# Reading the interface of a minibinder for a TY-Chap domain

The starting design is an 82-residue helical minibinder modelled against a TY-Chap N-terminal domain-containing protein from Actinomyces. It lays helix 4 across the target's strands, with helix 1 and the following loop alongside. None of these binders has been made or tested, and all structures and outcomes are computed.

Target sequence: MTASSPIDPADDGATTPAPLDDVVDRGSWQAFIPSLARYLEEAPVGTTILLAAPAPVVTEESVATRGGLRSWLRRGPKRTPSPEVPGLVLLRRGDGVEVDAPVLDAAGRVLLSADACDELGLLGWSREEDLLRRLVPEAGAAAEAVTRALIEILRVSHPADLDHLVTLAG

Starting design: MSAEERRRRLEALRREVDAFEEAWRERRRRGEEFELDESLLEELIRAYGYDNPEEFYRDIREVMSQPLLRLFLEKVFEQMAR

Co-folded model of the target and the binder:
Amino acid sequence: MTASSPIDPADDGATTPAPLDDVVDRGSWQAFIPSLARYLEEAPVGTTILLAAPAPVVTEESVATRGGLRSWLRRGPKRTPSPEVPGLVLLRRGDGVEVDAPVLDAAGRVLLSADACDELGLLGWSREEDLLRRLVPEAGAAAEAVTRALIEILRVSHPADLDHLVTLAG
Amino acid sequence: MSAEERRRRLEALRREVDAFEEAWRERRRRGEEFELDESLLEELIRAYGYDNPEEFYRDIREVMSQPLLRLFLEKVFEQMAR
Repeated sequence: MTASSPIDPADDGATTPAPLDDVVDRGSWQAFIPSLARYLEEAPVGTTILLAAPAPVVTEESVATRGGLRSWLRRGPKRTPSPEVPGLVLLRRGDGVEVDAPVLDAAGRVLLSADACDELGLLGWSREEDLLRRLVPEAGAAAEAVTRALIEILRVSHPADLDHLVTLAG
Repeated sequence: MSAEERRRRLEALRREVDAFEEAWRERRRRGEEFELDESLLEELIRAYGYDNPEEFYRDIREVMSQPLLRLFLEKVFEQMAR
């Protein structure tokens, strides 16, 4: 009889991802980035993560043209801010992390302004219809890209303000 | 399936989706755990009489209003279909 009492390792390749809050530290952005990177690195392929901002970032003013003496120069159709919260959906793939940001809600109302979409484009996101998408090959870089979008585009003040949902199917 | 049966199914699904969206919005405030897993989705498909996940997801897309949840479920159903 050996005197050892090691615990057998769990099957890390099981069908259920770890809860986000077991791994991801939402105490500060500085802690969030490396802990999210670790979560994404270890997440099984097919893991899907929803990160929702606490409030809309588009207002009537951000989608309107300036009025007054220039009203006859208005261009484009009426645009309506969405009352829904914006956010990101992450999918763990075999070749990296896919990050998606919806631009419009189901009714065609605006979640992300044209300026926000342009900023994400400069950051390497591609427009695919009503989504902005980026495939990031490495989990560390994905965590940085996600965090930058959350702070700079979605105006999230603190990572504890995020709502989340995680599941694995397949 | 008759058109009336399909309409009733869609109305029932809309109520289920509305409840799901409401629960998601309230989970943080109440501290309530909210899980969505493959077995629950498969049970809903069967309970509502759908022939397959693709048909079910098509109706989900029709009734779900929250864009993040809609996109999240789209990804999940894509995984289930593989």

On the binder's helix 4, Leu68, Leu71 and Phe72 face a largely nonpolar surface, while Lys75 meets acidic side chains. From helix 1, Trp24 and Arg28 reach target Asp163. Each trial is compared with the parent, the best design up to that point.

## Helix 4 and helix 1

Problem: Trial 1 makes L36F in the loop, with L68M and F72Q in helix 4. How does the design respond?

Solution: Computed binding goes down sharply, and the variant cannot be placed reliably. In the parent, Leu68 nestles among target Leu50, Ala52 and Pro102, Phe72 covers target Thr48 to Leu50 and Leu165 to Thr167, and Leu36 forms a backbone hydrogen bond to target Thr167. Trading an aromatic ring for a polar amide probably costs packing, though the three effects cannot be separated.

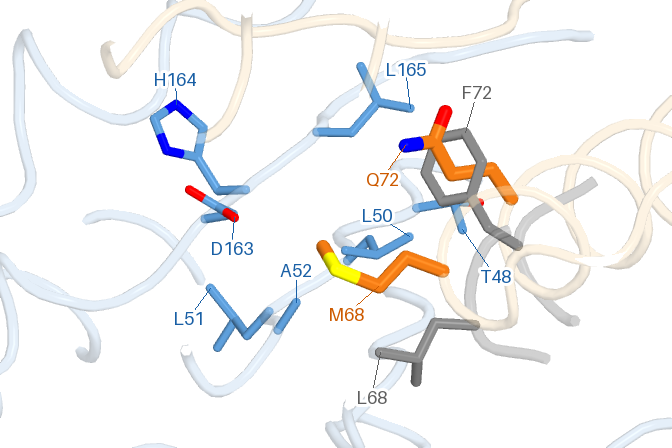
L68M and F72Q overlaid on the parent's pose, with old side chains gray, new ones orange and target residues, including Thr48, Leu50 and Leu165, blue. Only one of the repeated predictions is pictured each time, with dashes for its possible hydrogen bonds; the text follows the consensus of the predictions, so the two can differ.

Problem: What follows in trial 2 from R25M and R27M in helix 1, plus L71A in helix 4?

Solution: The variant is expected to be a much weaker binder, with an uncertain pose. The parent's Arg25 has no lasting contact, but Arg27 hydrogen-bonds to the backbone of target His164, and Leu71 rests against target Val89, Pro102 and Leu131. Methionine cannot donate that bond and alanine fills less space, so either loss could contribute.

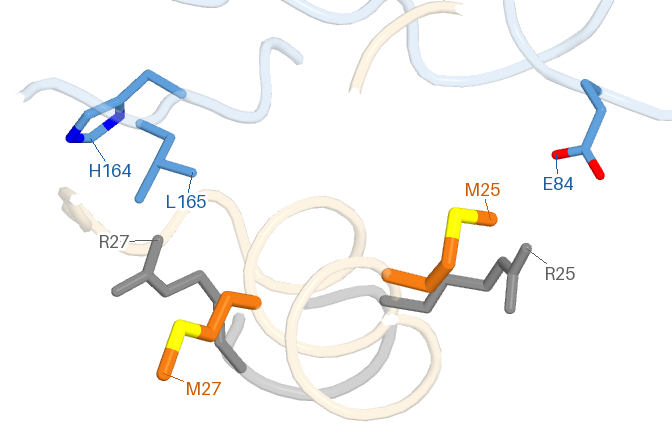
R27M and R25M overlaid on the parent's pose, with target Glu84, His164 and Leu165.

Problem: Trial 3 makes Q66D, just before helix 4. Which way does the prediction move?

Solution: The modelled interaction gets stronger, and this variant becomes the parent. Gln66 only grazes target Glu84 and Val85, whereas Asp66 brings a like charge near Glu84, which does not explain the gain. Binder Trp24 also picks up contact with target Leu165. Aspartate often stabilizes the start of a helix, so it may act by steadying helix 4.

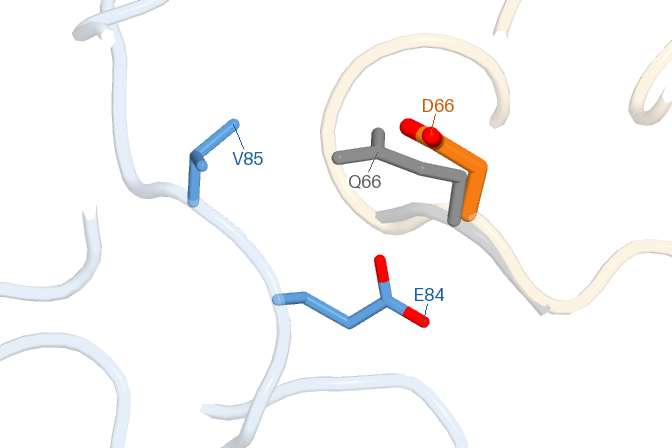
Q66D beside target Glu84 and Val85.

Problem: How does trial 4 fare with R27K, D66E and L71R?

Solution: Computed binding falls steeply, and no dependable pose emerges. The first two substitutions keep the charges of Arg27, now paired with target Asp163, and of Asp66. L71R is more drastic: although target Asp100 is nearby, it puts a charge against target Val89, Pro102 and Leu131, making it the likeliest cause.

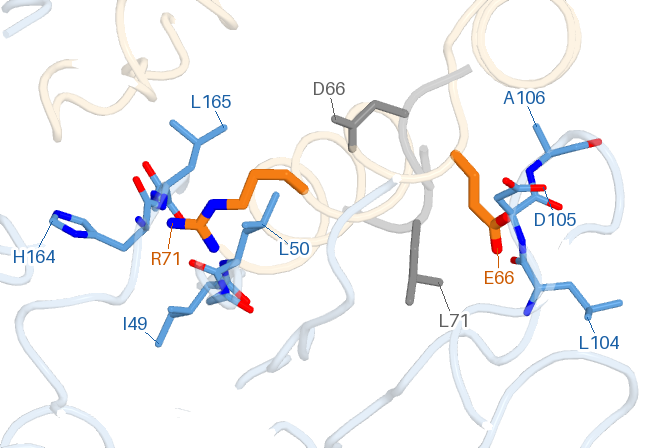
L71R and D66E overlaid on the parent's pose, with target residues including Leu50, Asp105 and Leu165.

Problem: Trial 5 makes only Q79E, late in helix 4. What is the effect?

Solution: The modelled interaction gets far weaker, leaving the binder's position unresolved. Gln79 lies against target Gly46, Leu91 and Ala169. Glutamate has nearly the same shape, which suggests that its charge is the difficulty, since none of these neighbours can compensate for it.

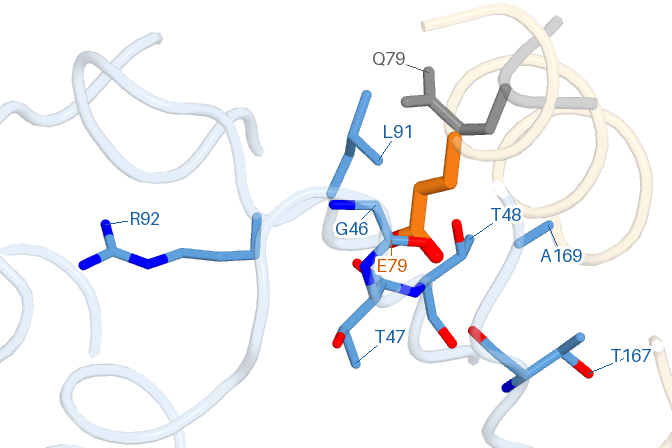
Q79E overlaid on the parent's pose, with target Gly46, Leu91 and Ala169.

## The loop after helix 1 and its surroundings

Problem: Trial 6 combines F34L and L36I in the loop with E38Y in helix 2. What happens?

Solution: Computed binding goes down. Leu34 only brushes target Leu165, where Phe34 makes fuller contact. Ile36 reaches Leu165 and keeps the backbone bond to target Thr167, and Tyr38 extends the contact with target Ala169 to Gly170. These additions may be outweighed by the lost ring, or by binder Glu33 now lying near the like-charged target Asp21.

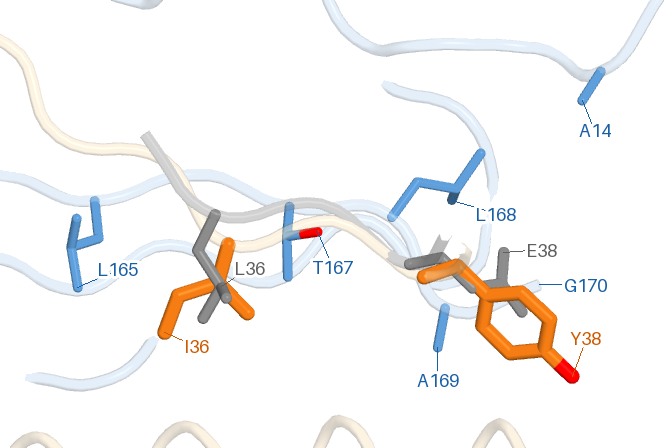
E38Y and L36I with target Leu165, Thr167, Ala169 and Gly170.

Problem: What do E35Q, F72M and Q79E do together in trial 7?

Solution: A far weaker binder is expected, and its placement is unreliable. Glu35 has no regular target partner in the parent, while methionine would lack the flat face that Phe72 presents to the strands. Q79E causes a large predicted loss alone, however, so this trial says little about the other two.

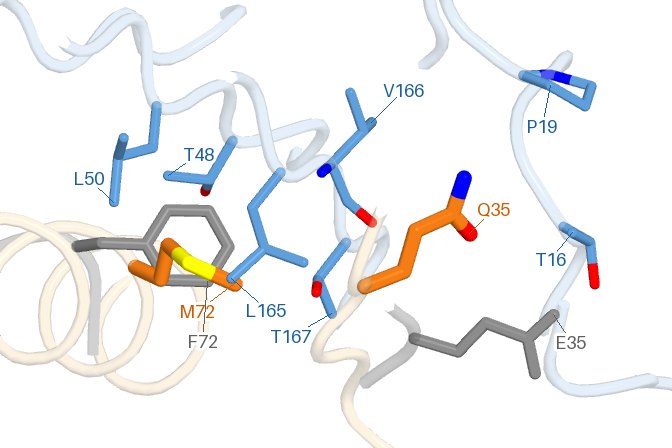
F72M and E35Q overlaid on the parent's pose, with target Pro19, Thr48, Leu50 and Val166.

Problem: Trial 8 introduces W24T, E35Y and Q79Y. How does it compare with the parent?

Solution: Computed binding drops a long way, and the pose shifts. Trp24 spans target Leu50 and Asp163 to Leu165, but the small Thr24 scarcely reaches Leu165. Binder Arg27 and Arg28 also lose their salt bridges to Asp163. Tyr35 gains target Pro17 and Val166 and a hydrogen bond to the backbone of target Ala18, while Tyr79 keeps target Leu91 and Ala169 but loses Gly46. The new loop contacts apparently cannot replace the hold of helix 1.

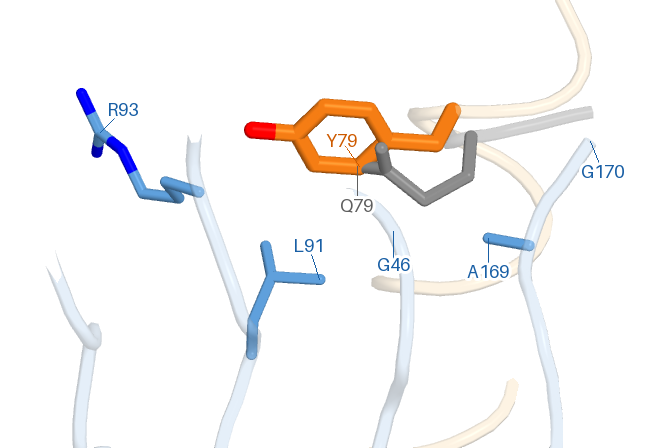
Q79Y with target Gly46, Leu91 and Ala169.

Problem: In trial 9, what comes of E35G, E38D and L71P?

Solution: The modelled interaction weakens greatly, with no trustworthy pose. Proline at 71 would remove the leucine that meets target Val89 and Leu131, and probably distort helix 4. Glycine may also loosen the loop, and Asp38 has less reach toward target Ala169 than Glu38.

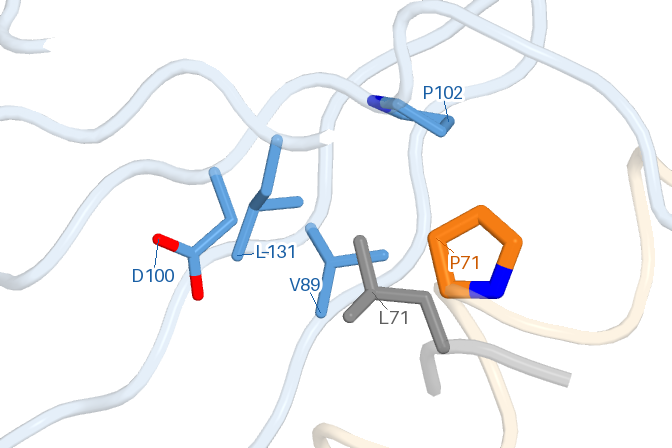
L71P overlaid on the parent's pose, with target Val89, Asp100, Pro102 and Leu131.

Problem: Trial 10 pairs E33Y and E35T in the loop with M80L in helix 4. What is predicted?

Solution: This is expected to be a much weaker binder. Neither original glutamate holds a steady contact, whereas Tyr33 meets target Pro19 and Val166, and Thr35 skims target Thr16, Thr167 and Leu168. Leu80 sits more fully against target Ala169 than Met80 does. Meanwhile, binder Arg27, Glu38 and Val76 lose their links to target Asp163, Ala169 and Thr167, respectively. Contacts added at the rim seem to come at the expense of existing ones.

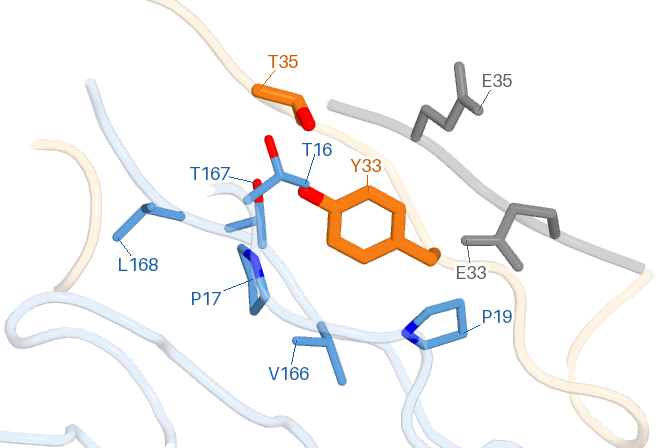
E33Y and E35T, with the parent overlaid on the new pose, near target Thr16, Pro19 and Val166.

Problem: What does Y50L, in a later binder loop, do in trial 11?

Solution: Computed binding goes down. Neither side chain stays in contact with the target, yet binder Arg28, Phe34 and Leu36 lose their interactions with target Asp163, Leu165 and Thr167, respectively. Arg28 instead meets target Val85, and binder Glu32 pairs with target Arg26 while approaching the like-charged Asp21. Tyr50 may support the fold that positions these residues.

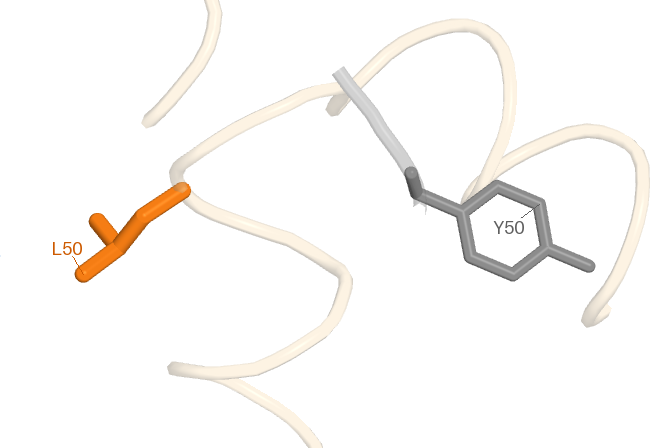
Y50L, with the parent overlaid on the new pose and no target residue close enough to draw.

## Along the face of helix 4

Problem: Trial 12 makes P67M, L71D and K75R. How does the design fare?

Solution: The modelled interaction gets much weaker, and the pose is in doubt. The parent's Pro67 touches target Glu84, Asp105 and Leu111, and Lys75 forms salt bridges with target Glu98 and Asp100. Arginine keeps that positive charge, but Asp71 would bring a negative one into a nonpolar patch beside Asp100, a plausible source of the loss.

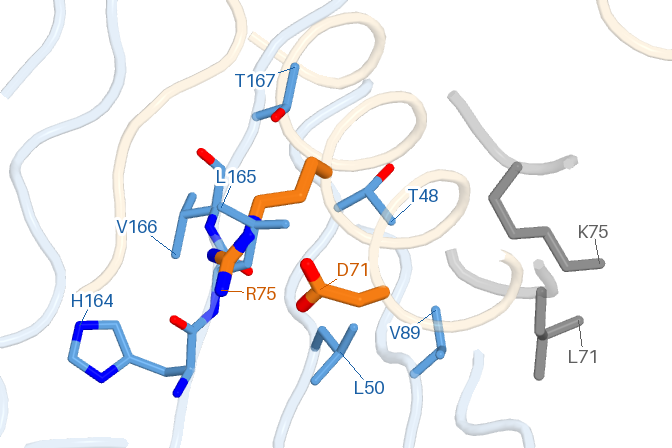
K75R and L71D overlaid on the parent's pose, with target Thr48, Leu50 and Val89.

Problem: What is the result of E35D, R70M and L71M in trial 13?

Solution: Computed binding goes down heavily, and the model finds no convincing placement. The parent's Arg70 leans on target Ala106, and Leu71 fits against target Val89, Pro102 and Leu131. Methionine keeps position 71 nonpolar, so leucine's branched shape may matter too, although the other substitutions could be responsible.

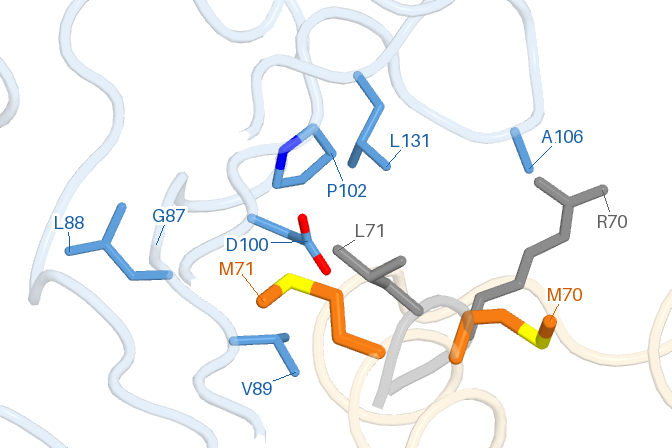
L71M and R70M overlaid on the parent's pose, with target Val89, Pro102, Ala106 and Leu131.

Problem: Trial 14 makes F72Y alone. What does the added hydroxyl do?

Solution: The variant is expected to bind far more weakly and has no reliable pose. Phe72 lies across target Thr48 to Leu50 and Leu165 to Thr167, where a hydroxyl may find neither room nor a partner. A snug nonpolar site would also fit the results for the glutamine and methionine variants.

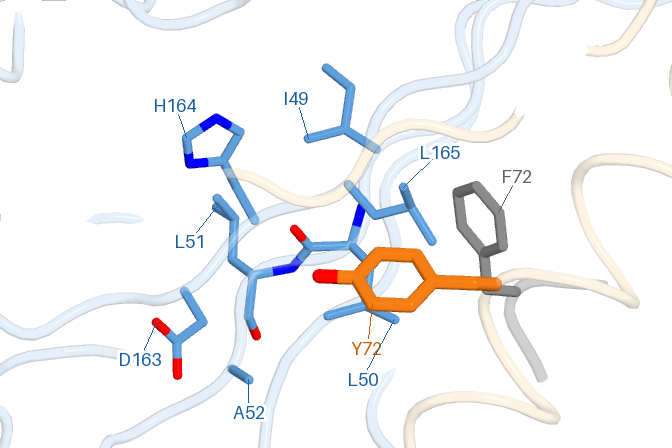
F72Y overlaid on the parent's pose, with target Leu50, Ala52 and Leu165.

Problem: How do E35P, Y50F and K75A affect the design in trial 15?

Solution: Computed binding is far lower, and the binder's placement is uncertain. Alanine cannot make the salt bridges from Lys75 to target Glu98 and Asp100, though it avoids the nearby positive charge of target Arg133. Binder positions 35 and 50 have no steady target contacts in the parent, but changes there could disturb the binder's own shape.

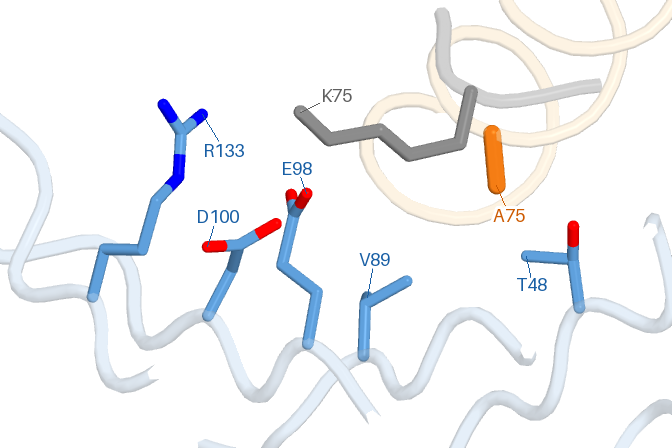
K75A overlaid on the parent's pose, with target Glu98, Asp100 and Arg133.

## The rim and the outer surface

Problem: Trial 16 makes L36V and D37R in the loop and E42R in helix 2. What follows?

Solution: Computed binding goes up, and all three substitutions pass into the parent. Val36 keeps the backbone bond to target Thr167 and adds contact with target Leu165. Arg37, like Asp37, only grazes Thr167, and position 42 stays clear of the target. Valine suits an extended backbone, and the arginines may complement this acidic target from a distance. Ile36 makes the same contacts in trial 6, where predicted binding falls, so valine cannot be credited alone.

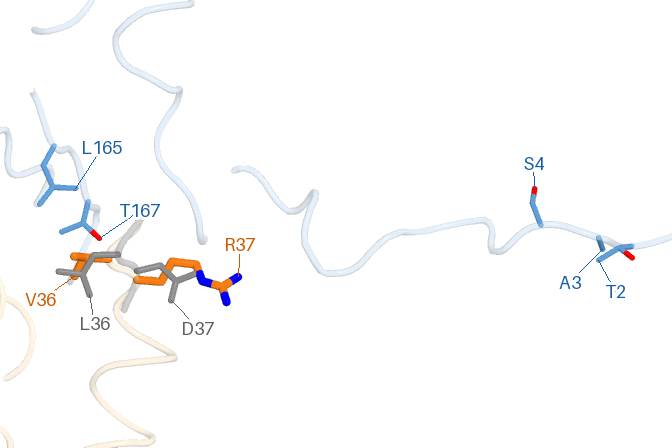
L36V and D37R with target Leu165 and Thr167.

Problem: What happens in trial 17 with A3E and R7E in helix 1, together with Y50L?

Solution: The modelled interaction gets much weaker. None of these positions holds a target contact before or after, although binder Phe72 loses touch with target Val166. So small a change in contacts does not explain the drop. Y50L is unfavorable alone in trial 11, and the added negative charge may compound it.

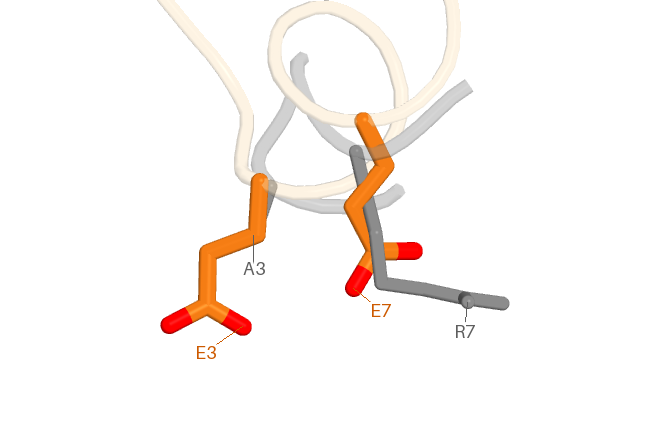
A3E and R7E, with the parent overlaid on the new pose and no target residue close enough to draw.

## What this target wants

The best design comes from trial 16 and carries L36V, D37R, E42R and Q66D. It is expected to be a much stronger binder than the starting design, and its interface is modelled with confidence.

Final design: MSAEERRRRLEALRREVDAFEEAWRERRRRGEEFEVRESLLRELIRAYGYDNPEEFYRDIREVMSDPLLRLFLEKVFEQMAR

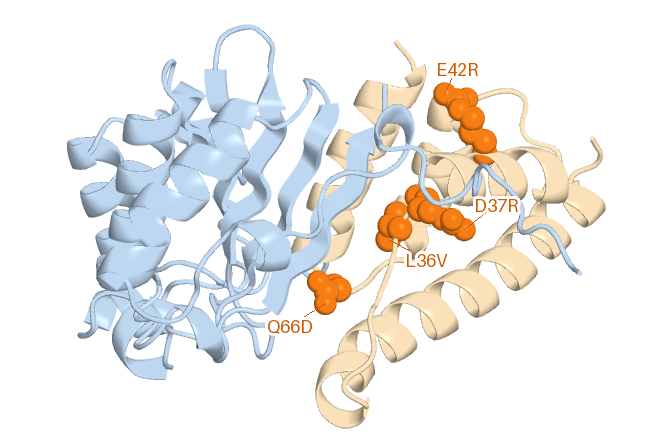
The whole final complex, with the target pale blue, the binder pale orange and side chains that differ from the start as orange spheres.

The predictions favor a closely fitted nonpolar face on the binder's helix 4: Leu68, Leu71 and Phe72, flanked by Pro67 and Val76. They also favor a positive Lys75 beside target Glu98 and Asp100, a neutral Gln79, and Asp66 ahead of the helix. Support for Asp66, Phe72 and Gln79 comes from single substitutions, while the rest is inferred from contacts and combined changes.

Alongside that helix, the favored design has bulky Trp24 against target Leu50 and Leu165, with Arg27 and Arg28 paired to target Asp163. Its loop sets Phe34 and Val36 against Leu165 and bonds through the backbone to target Thr167, with Arg37 and Arg42 nearby.

The predictions argue against a hydroxyl on binder Phe72, a negative charge at 79 and leucine in place of Tyr50. Less directly, they discourage replacing Leu71, shrinking Trp24, removing the charge at 75, or adding rim contacts at the cost of those already in place.